# Editing a minibinder against Structural protein 7

The target is Structural protein 7.

Target sequence: MIYIATIGTRFKIEPFEGSVPLKKDHDEVLNGSVYYHSPTKVKIDTTLVYNIGQEVSIGGFPIGGKGFDLKEVSITDNPVLPNAKIIERRNK

Starting binder: SARENINATFAFVFKKLKSEKDLDELVEVTDDIIKLLDKGKSPDDFKAPFLRLFKVVKNQGKKNQKGFLKMAKELAKKDPIMKVMYEEFRKFIQ

Predicted starting complex, target first:
Amino acid sequence: MIYIATIGTRFKIEPFEGSVPLKKDHDEVLNGSVYYHSPTKVKIDTTLVYNIGQEVSIGGFPIGGKGFDLKEVSITDNPVLPNAKIIERRNK
Amino acid sequence: SARENINATFAFVFKKLKSEKDLDELVEVTDDIIKLLDKGKSPDDFKAPFLRLFKVVKNQGKKNQKGFLKMAKELAKKDPIMKVMYEEFRKFIQ
């Protein structure tokens, strides 16, 4: 399953190559990989099934301005970023 | 480095946030801390923004406060700015 998630507009993701982990609540590593899509969106490749609207969070570090050095994306029941969620489901 | 320790501090507090208000404050205080670092300010100049940070950490509950204290103690071993953070946080939670 391929998903597109927005992380909202608070941060701009610094482009990166390769992938970062998909996690549950910033802790449990899930079966999947997360790729850069745009400054406000990520692509999630996972065997897990999620609905559109599933809330997400990010982990990483600020790098100046709105820049964010993304180190993981989490599925969460306790989001803090406004509007951070899965917005699209794609078949591979 | 001091920047790496500030990044680690941000990451610890960020993943434990409970409100958008605290997210706003964390981002603002972190930006202020980075500006002080870029200007080469002395460790004591960081006390004021650290107090702002500690109010965010207080909102995360006593378990997270204990975790923050443990992290700050480790970071303080080789970093004078983190030593100020550790010593001031100890005073804050007494």

All structures and binding outcomes here are computed predictions rather than measurements.

## Round 1: D79N

Q: Binder loop residue Asp79 makes no lasting target contact. After D79N, is binding predicted to be more or less avid?

A: Apparently neither. Asn79 also stays off the target. Only improvements carry forward, so the starting design remains the current lead.

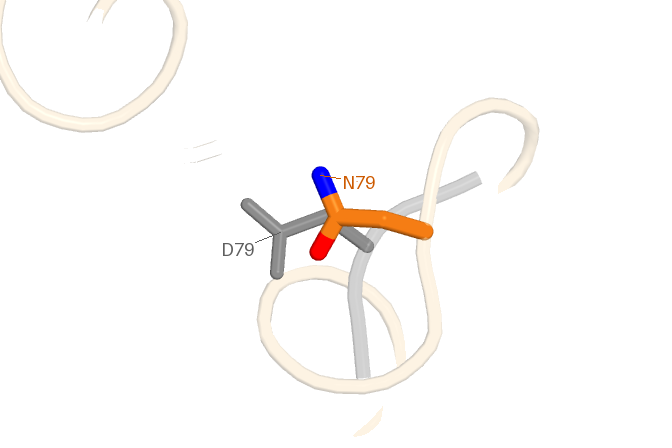
D79N, with the old side chain gray and the new orange; target residues, blue in other close-ups, are too distant to appear. Here and below, any dashes link polar atoms that lie close in one sampled model; a bond that most other predictions lack is treated as absent in the text.

## Round 2: N7W, E20Y, L23F

Q: Binder Asn7 touches target Phe61, binder Glu20 meets target Pro82, and binder Leu23 rests against target Arg10, Val80 and Leu81. Claim: N7W, E20Y and L23F leave predicted binding about equal. True or false?

A: False; modelled binding is worse. No reliable placement emerges. Three larger aromatics may crowd the interface.

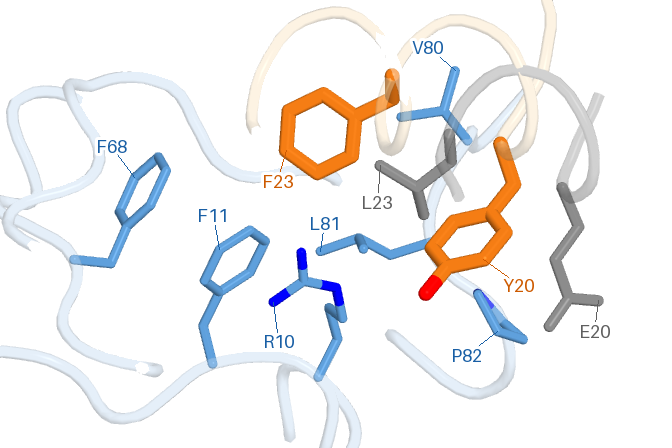
L23F and E20Y near target Arg10, Val80, Leu81 and Pro82.

## Round 3: R3N, E20P, D24L

Q: Binder Arg3 grazes target Pro62 and Ile63, binder Glu20 meets target Pro82, and binder Asp24 forms a salt bridge with target Arg10. Are R3N, E20P and D24L a predicted upgrade or downgrade?

A: A large predicted downgrade, with the binder's position uncertain. Leucine cannot keep the salt bridge, and proline may disturb helix 2.

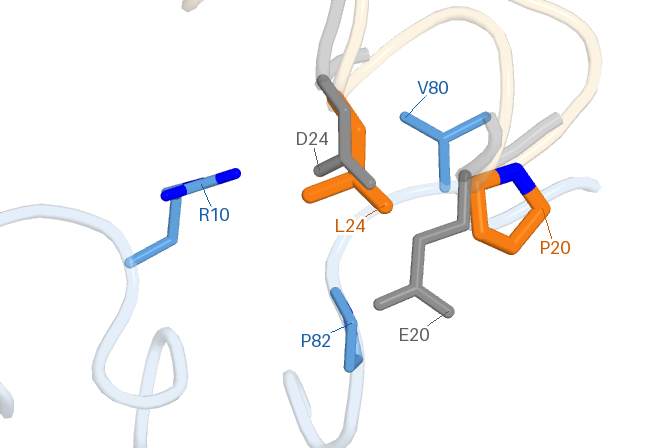
E20P and D24L with target Arg10, Val80 and Pro82.

## Round 4: A11S, V13I, D79N

Q: Binder Ala11 touches target Phe61, while binder Val13 and Asp79 lack stable target contacts. After A11S, V13I and D79N, is modelled binding more or less avid?

A: It looks unchanged. Binder Ser11 hydrogen-bonds to the backbone of target Gly60, perhaps only repaying the cost of taking its hydroxyl out of water.

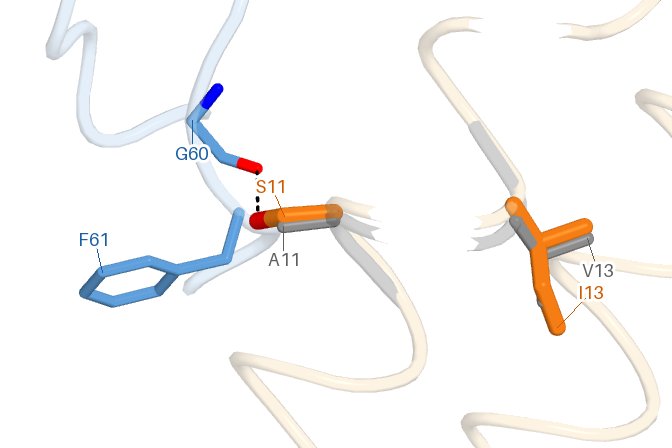
A11S and V13I with target Gly60 and Phe61.

## Round 5: K15R, T30Y, Q60L

Q: Binder Lys15 meets target His26, binder Thr30 brushes target Pro62, and binder Gln60 is off the interface. Claim: the K15R, T30Y, Q60L variant matches the current lead in predicted binding. True or false?

A: False; it is predicted to bind worse. Binder Arg15 adds a salt bridge to target Glu72, and binder Tyr30 hydrogen-bonds to target Pro62's backbone. But binder Phe10 loses target Pro62 and Phe68, so lost packing may outweigh the polar gains.

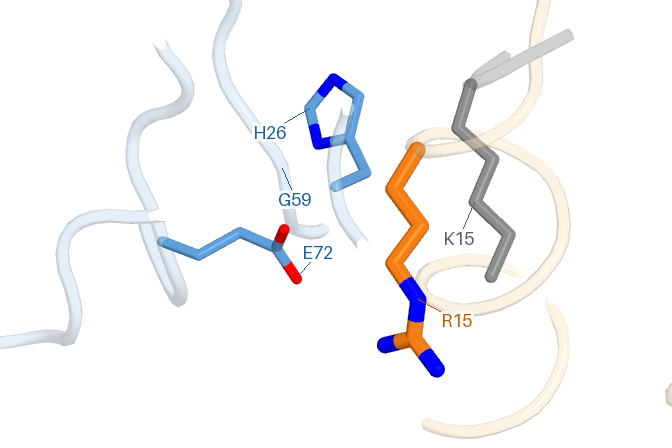
K15R with target His26, Gly59 and Glu72.

## Round 6: M71L

Q: Binder Met71, in helix 4, has no regular target partner. For predicted binding, is M71L an upgrade or a downgrade?

A: Neither; a sideways move. Leu71 finds no partner either, which plausibly explains why this hydrophobic swap matters little.

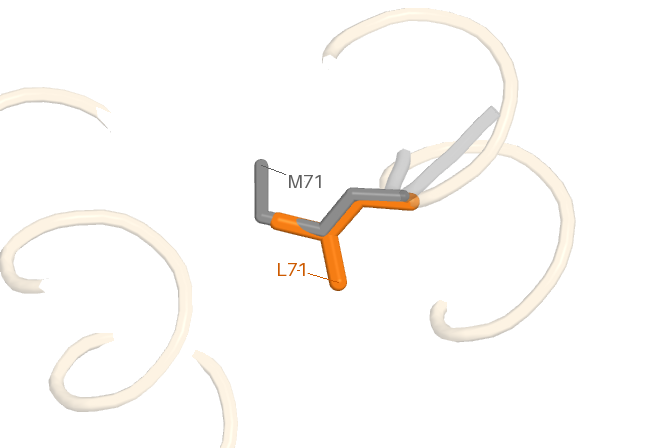
M71L, with no target residue near enough to draw.

## Round 7: F10Y, K15H, L23V

Q: Binder Phe10 lies against target Pro62 and Phe68, binder Lys15 against target His26, and binder Leu23 against target Arg10, Val80 and Leu81. After F10Y, K15H and L23V, is predicted binding more or less avid?

A: Less avid, the prediction suggests, and the complex is poorly defined. A hydroxyl among nonpolar groups, or valine's shorter reach, could be responsible.

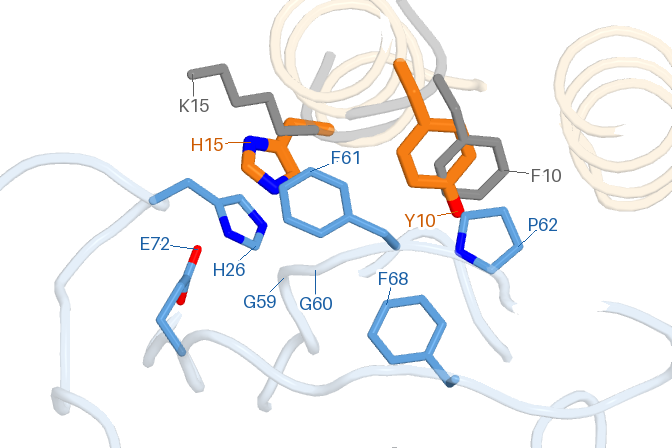
F10Y and K15H near target His26, Pro62 and Phe68.

## Round 8: F10L, K15S, L26F

Q: Binder Phe10 meets target Pro62 and Phe68, binder Lys15 meets target His26, and binder Leu26, in helix 2, has no lasting contact. Are F10L, K15S and L26F a predicted upgrade or downgrade?

A: A predicted upgrade, and all three enter the current lead. The binder shifts: its Leu10 meets target Phe61, its Ser15 keeps target His26, and its Phe26 reaches target Pro62. Binder Phe14 also gains target Val80. Aromatic rings stack well against proline, so Phe26 may help, though no edit is isolated.

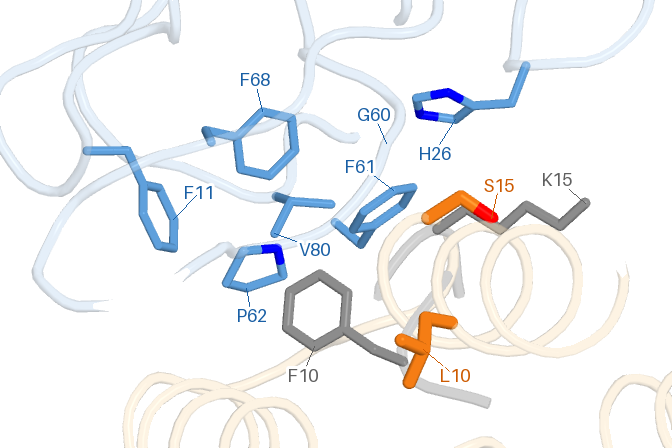
F10L and K15S near target His26, Phe61, Pro62 and Phe68.

## Round 9: N7V, F14V, E20D

Q: Binder Asn7 touches target Phe61, binder Phe14 nestles among target Phe11, Ile58, Phe68 and Val80, and binder Glu20 now lacks a partner. Claim: N7V, F14V and E20D leave modelled binding about equal. True or false?

A: False; modelled binding is far worse, with no dependable placement. Valine probably underfills the hydrophobic patch, though the other edits may contribute.

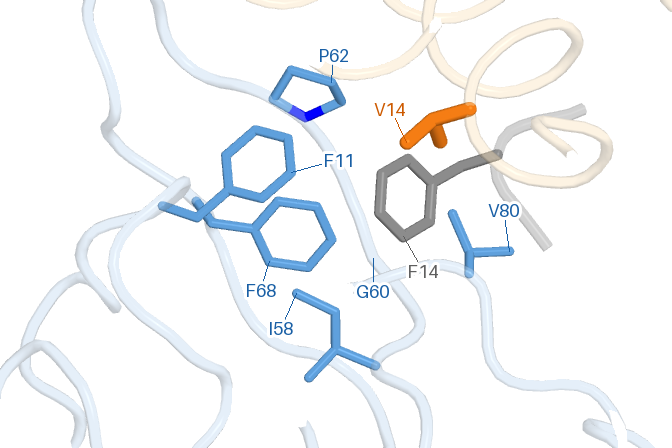
F14V near target Phe11, Ile58, Phe68 and Val80.

## Round 10: I34N

Q: Binder Ile34, in helix 2, skims target Pro62 and Ile63. After I34N, is the binder expected to bind more or less avidly?

A: Apparently neither, so Ile34 stays. Binder Asn34 still grazes target Pro62. Some packing is lost elsewhere, but this peripheral position seems to tolerate a polar group.

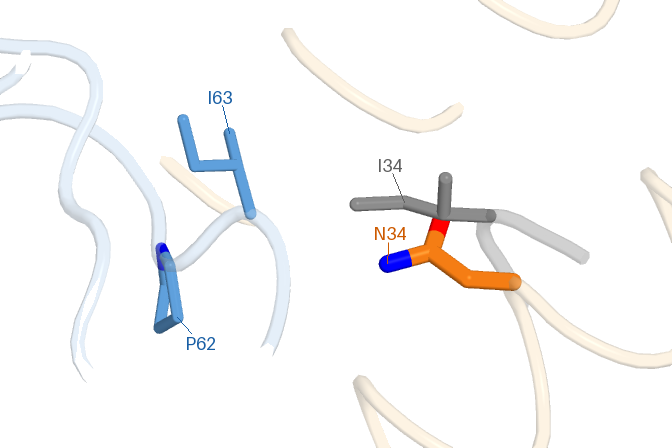
I34N with target Pro62 and Ile63.

## Round 11: S15M

Q: Binder Ser15, in helix 1, touches target His26. Claim: S15M and the current lead bind about equally in the prediction. True or false?

A: False; the variant is predicted to bind worse. Binder Met15 keeps that contact, and the binder gains target Leu81, but its Leu10 and Ala11 lose target Phe61 and Gly60, respectively. The longer side chain may displace the helix.

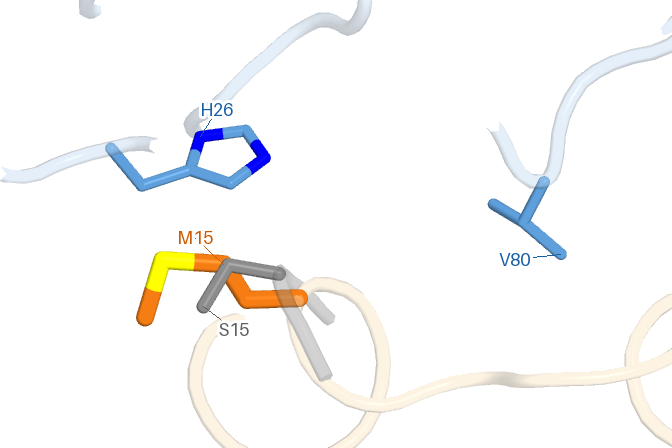
S15M with target His26 and Val80.

## Round 12: T30Y

Q: Binder Thr30, in helix 2, now rests against target Pro62. Is T30Y a predicted upgrade or downgrade?

A: A large predicted downgrade. Binder Tyr30 reaches target Phe61 and Pro62, while binder Leu10 and Ala11 lose their target partners. The ring may wedge helix 1 away.

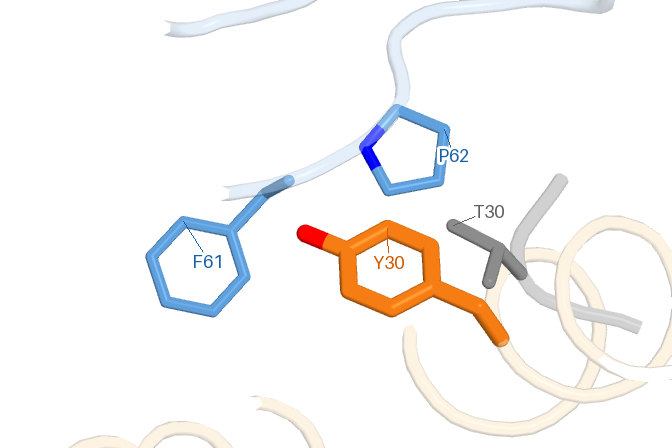
T30Y with target Phe61 and Pro62.

## Round 13: L10F, F26L, E28K

Q: Binder Leu10 meets target Phe61, binder Phe26 meets target Pro62, and binder Glu28 is off the interface. After L10F, F26L and E28K, is computed binding more or less avid?

A: Less avid, by this prediction. Binder Phe10 spreads across target Gly60, Phe61, Pro62 and Phe68, but binder Leu26 and Lys28 make no stable contact, and binder Phe14 loses target Val80. The ring seems better placed at position 26, although the charge reversal clouds that inference.

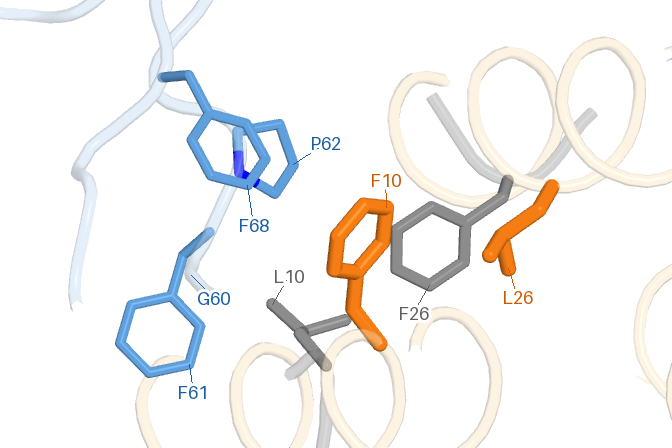
L10F and F26L with target Gly60, Phe61, Pro62 and Phe68.

## Round 14: T30F

Q: Binder Thr30 contacts target Pro62. Claim: T30F leaves predicted binding about equal. True or false?

A: False; predicted binding is far worse, and the binder cannot be placed reliably. Since tyrosine also fares badly, ring bulk is a likelier cause than tyrosine's hydroxyl.

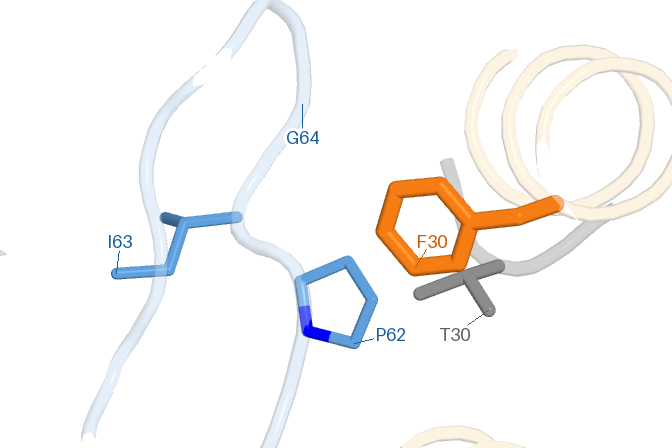
T30F with target Pro62, Ile63 and Gly64.

## Round 15: A11Q, F14V, L17W

Q: Binder Ala11 sits against target Gly60, binder Phe14 fills the patch around target Phe68, and binder Leu17 brushes target Val80. Are A11Q, F14V and L17W a predicted upgrade or downgrade?

A: A steep predicted downgrade, without a trustworthy arrangement. F14V is again a suspect, but glutamine and tryptophan may also crowd their sites.

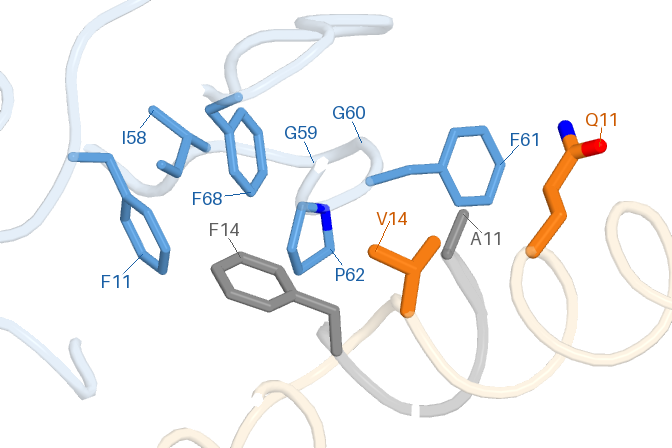
F14V and A11Q near target Phe11, Ile58, Gly60 and Phe68.

## Round 16: D24Y

Q: Binder Asp24, in helix 2, pairs its charge with target Arg10. After D24Y, is modelled binding more or less avid?

A: Far less avid in the model, with the geometry unresolved. Uncharged tyrosine cannot form the salt bridge, which is the likely reason, though its bulk may also matter.

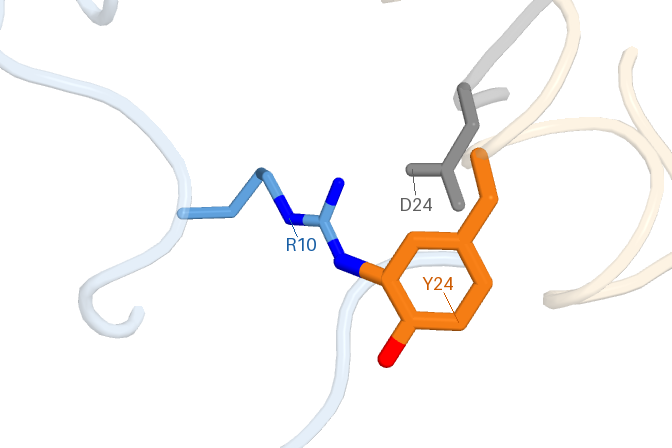
D24Y with target Arg10.

## Round 17: D79N

Q: Binder loop residue Asp79 still has no lasting target contact. Claim: D79N matches the current lead in predicted binding. True or false?

A: False; it is predicted to bind better and becomes the current lead. Asn79 stays off the target, yet binder Val27 gains target Gly65 and binder Ile34 gains target Phe61. The effect seems indirect, and the contacts do not explain why it appears here but not in round 1.

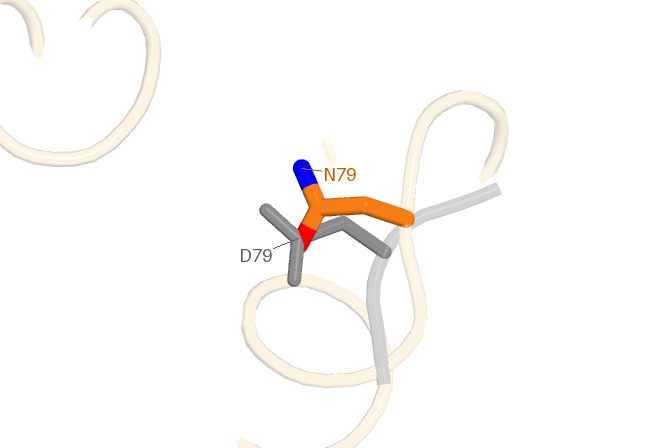
D79N, with no target residue within drawing range.

## Round 18: N64A

Q: Binder Asn64, in helix 4, lies off the interface. Is N64A a predicted upgrade or downgrade?

A: A predicted downgrade, so Asn64 stays. Ala64 has no target partner either. Despite gains elsewhere, binder Leu10, Phe14 and Val27 lose target Phe61, Val80 and Pro62, respectively. How the edit causes this is unclear.

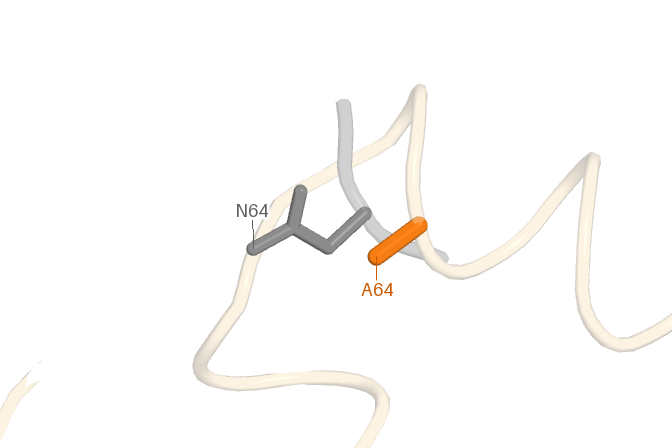
N64A, with no target residue close enough to show.

## The resulting design

The best design carries F10L, K15S, L26F and D79N. It is predicted to bind far better than the start, with a confidently modelled interface.

Final binder: SARENINATLAFVFSKLKSEKDLDEFVEVTDDIIKLLDKGKSPDDFKAPFLRLFKVVKNQGKKNQKGFLKMAKELAKKNPIMKVMYEEFRKFIQ

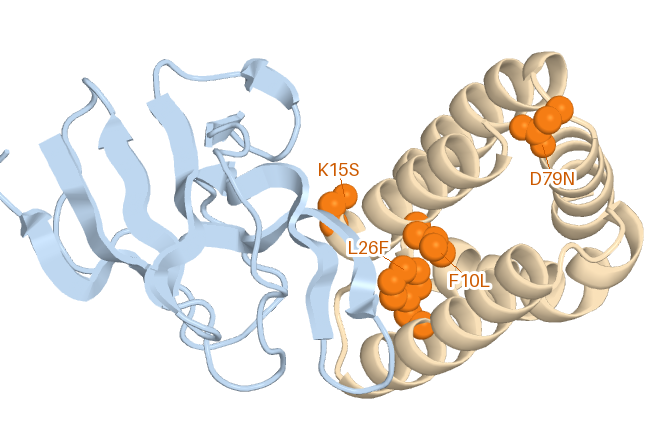
The final complex, with the target pale blue, the binder pale orange and side chains that differ from the start as orange spheres.

## What this target wants

The predictions favor a mostly hydrophobic face on binder helices 1 and 2. On helix 1, they favor a large aromatic, Phe14, against target Phe11, Ile58, Phe68 and Val80, though that position is never edited alone. Binder Asn7 and Leu10 meet target Phe61, while the binder's small Ala11 and Ser15 fit against target Gly60 and His26.

On helix 2, they favor an acidic Asp24 facing target Arg10, and an aromatic Phe26 with a compact Thr30 against target Pro62. The binder's aliphatic Leu23 and Val27 cover target Phe11.

They disfavor rings at binder position 30, methionine at 15, losing the acid at 24 and, probably, shrinking 14. They also caution against adding contacts at the expense of existing packing, and against assuming that edits outside the interface are harmless.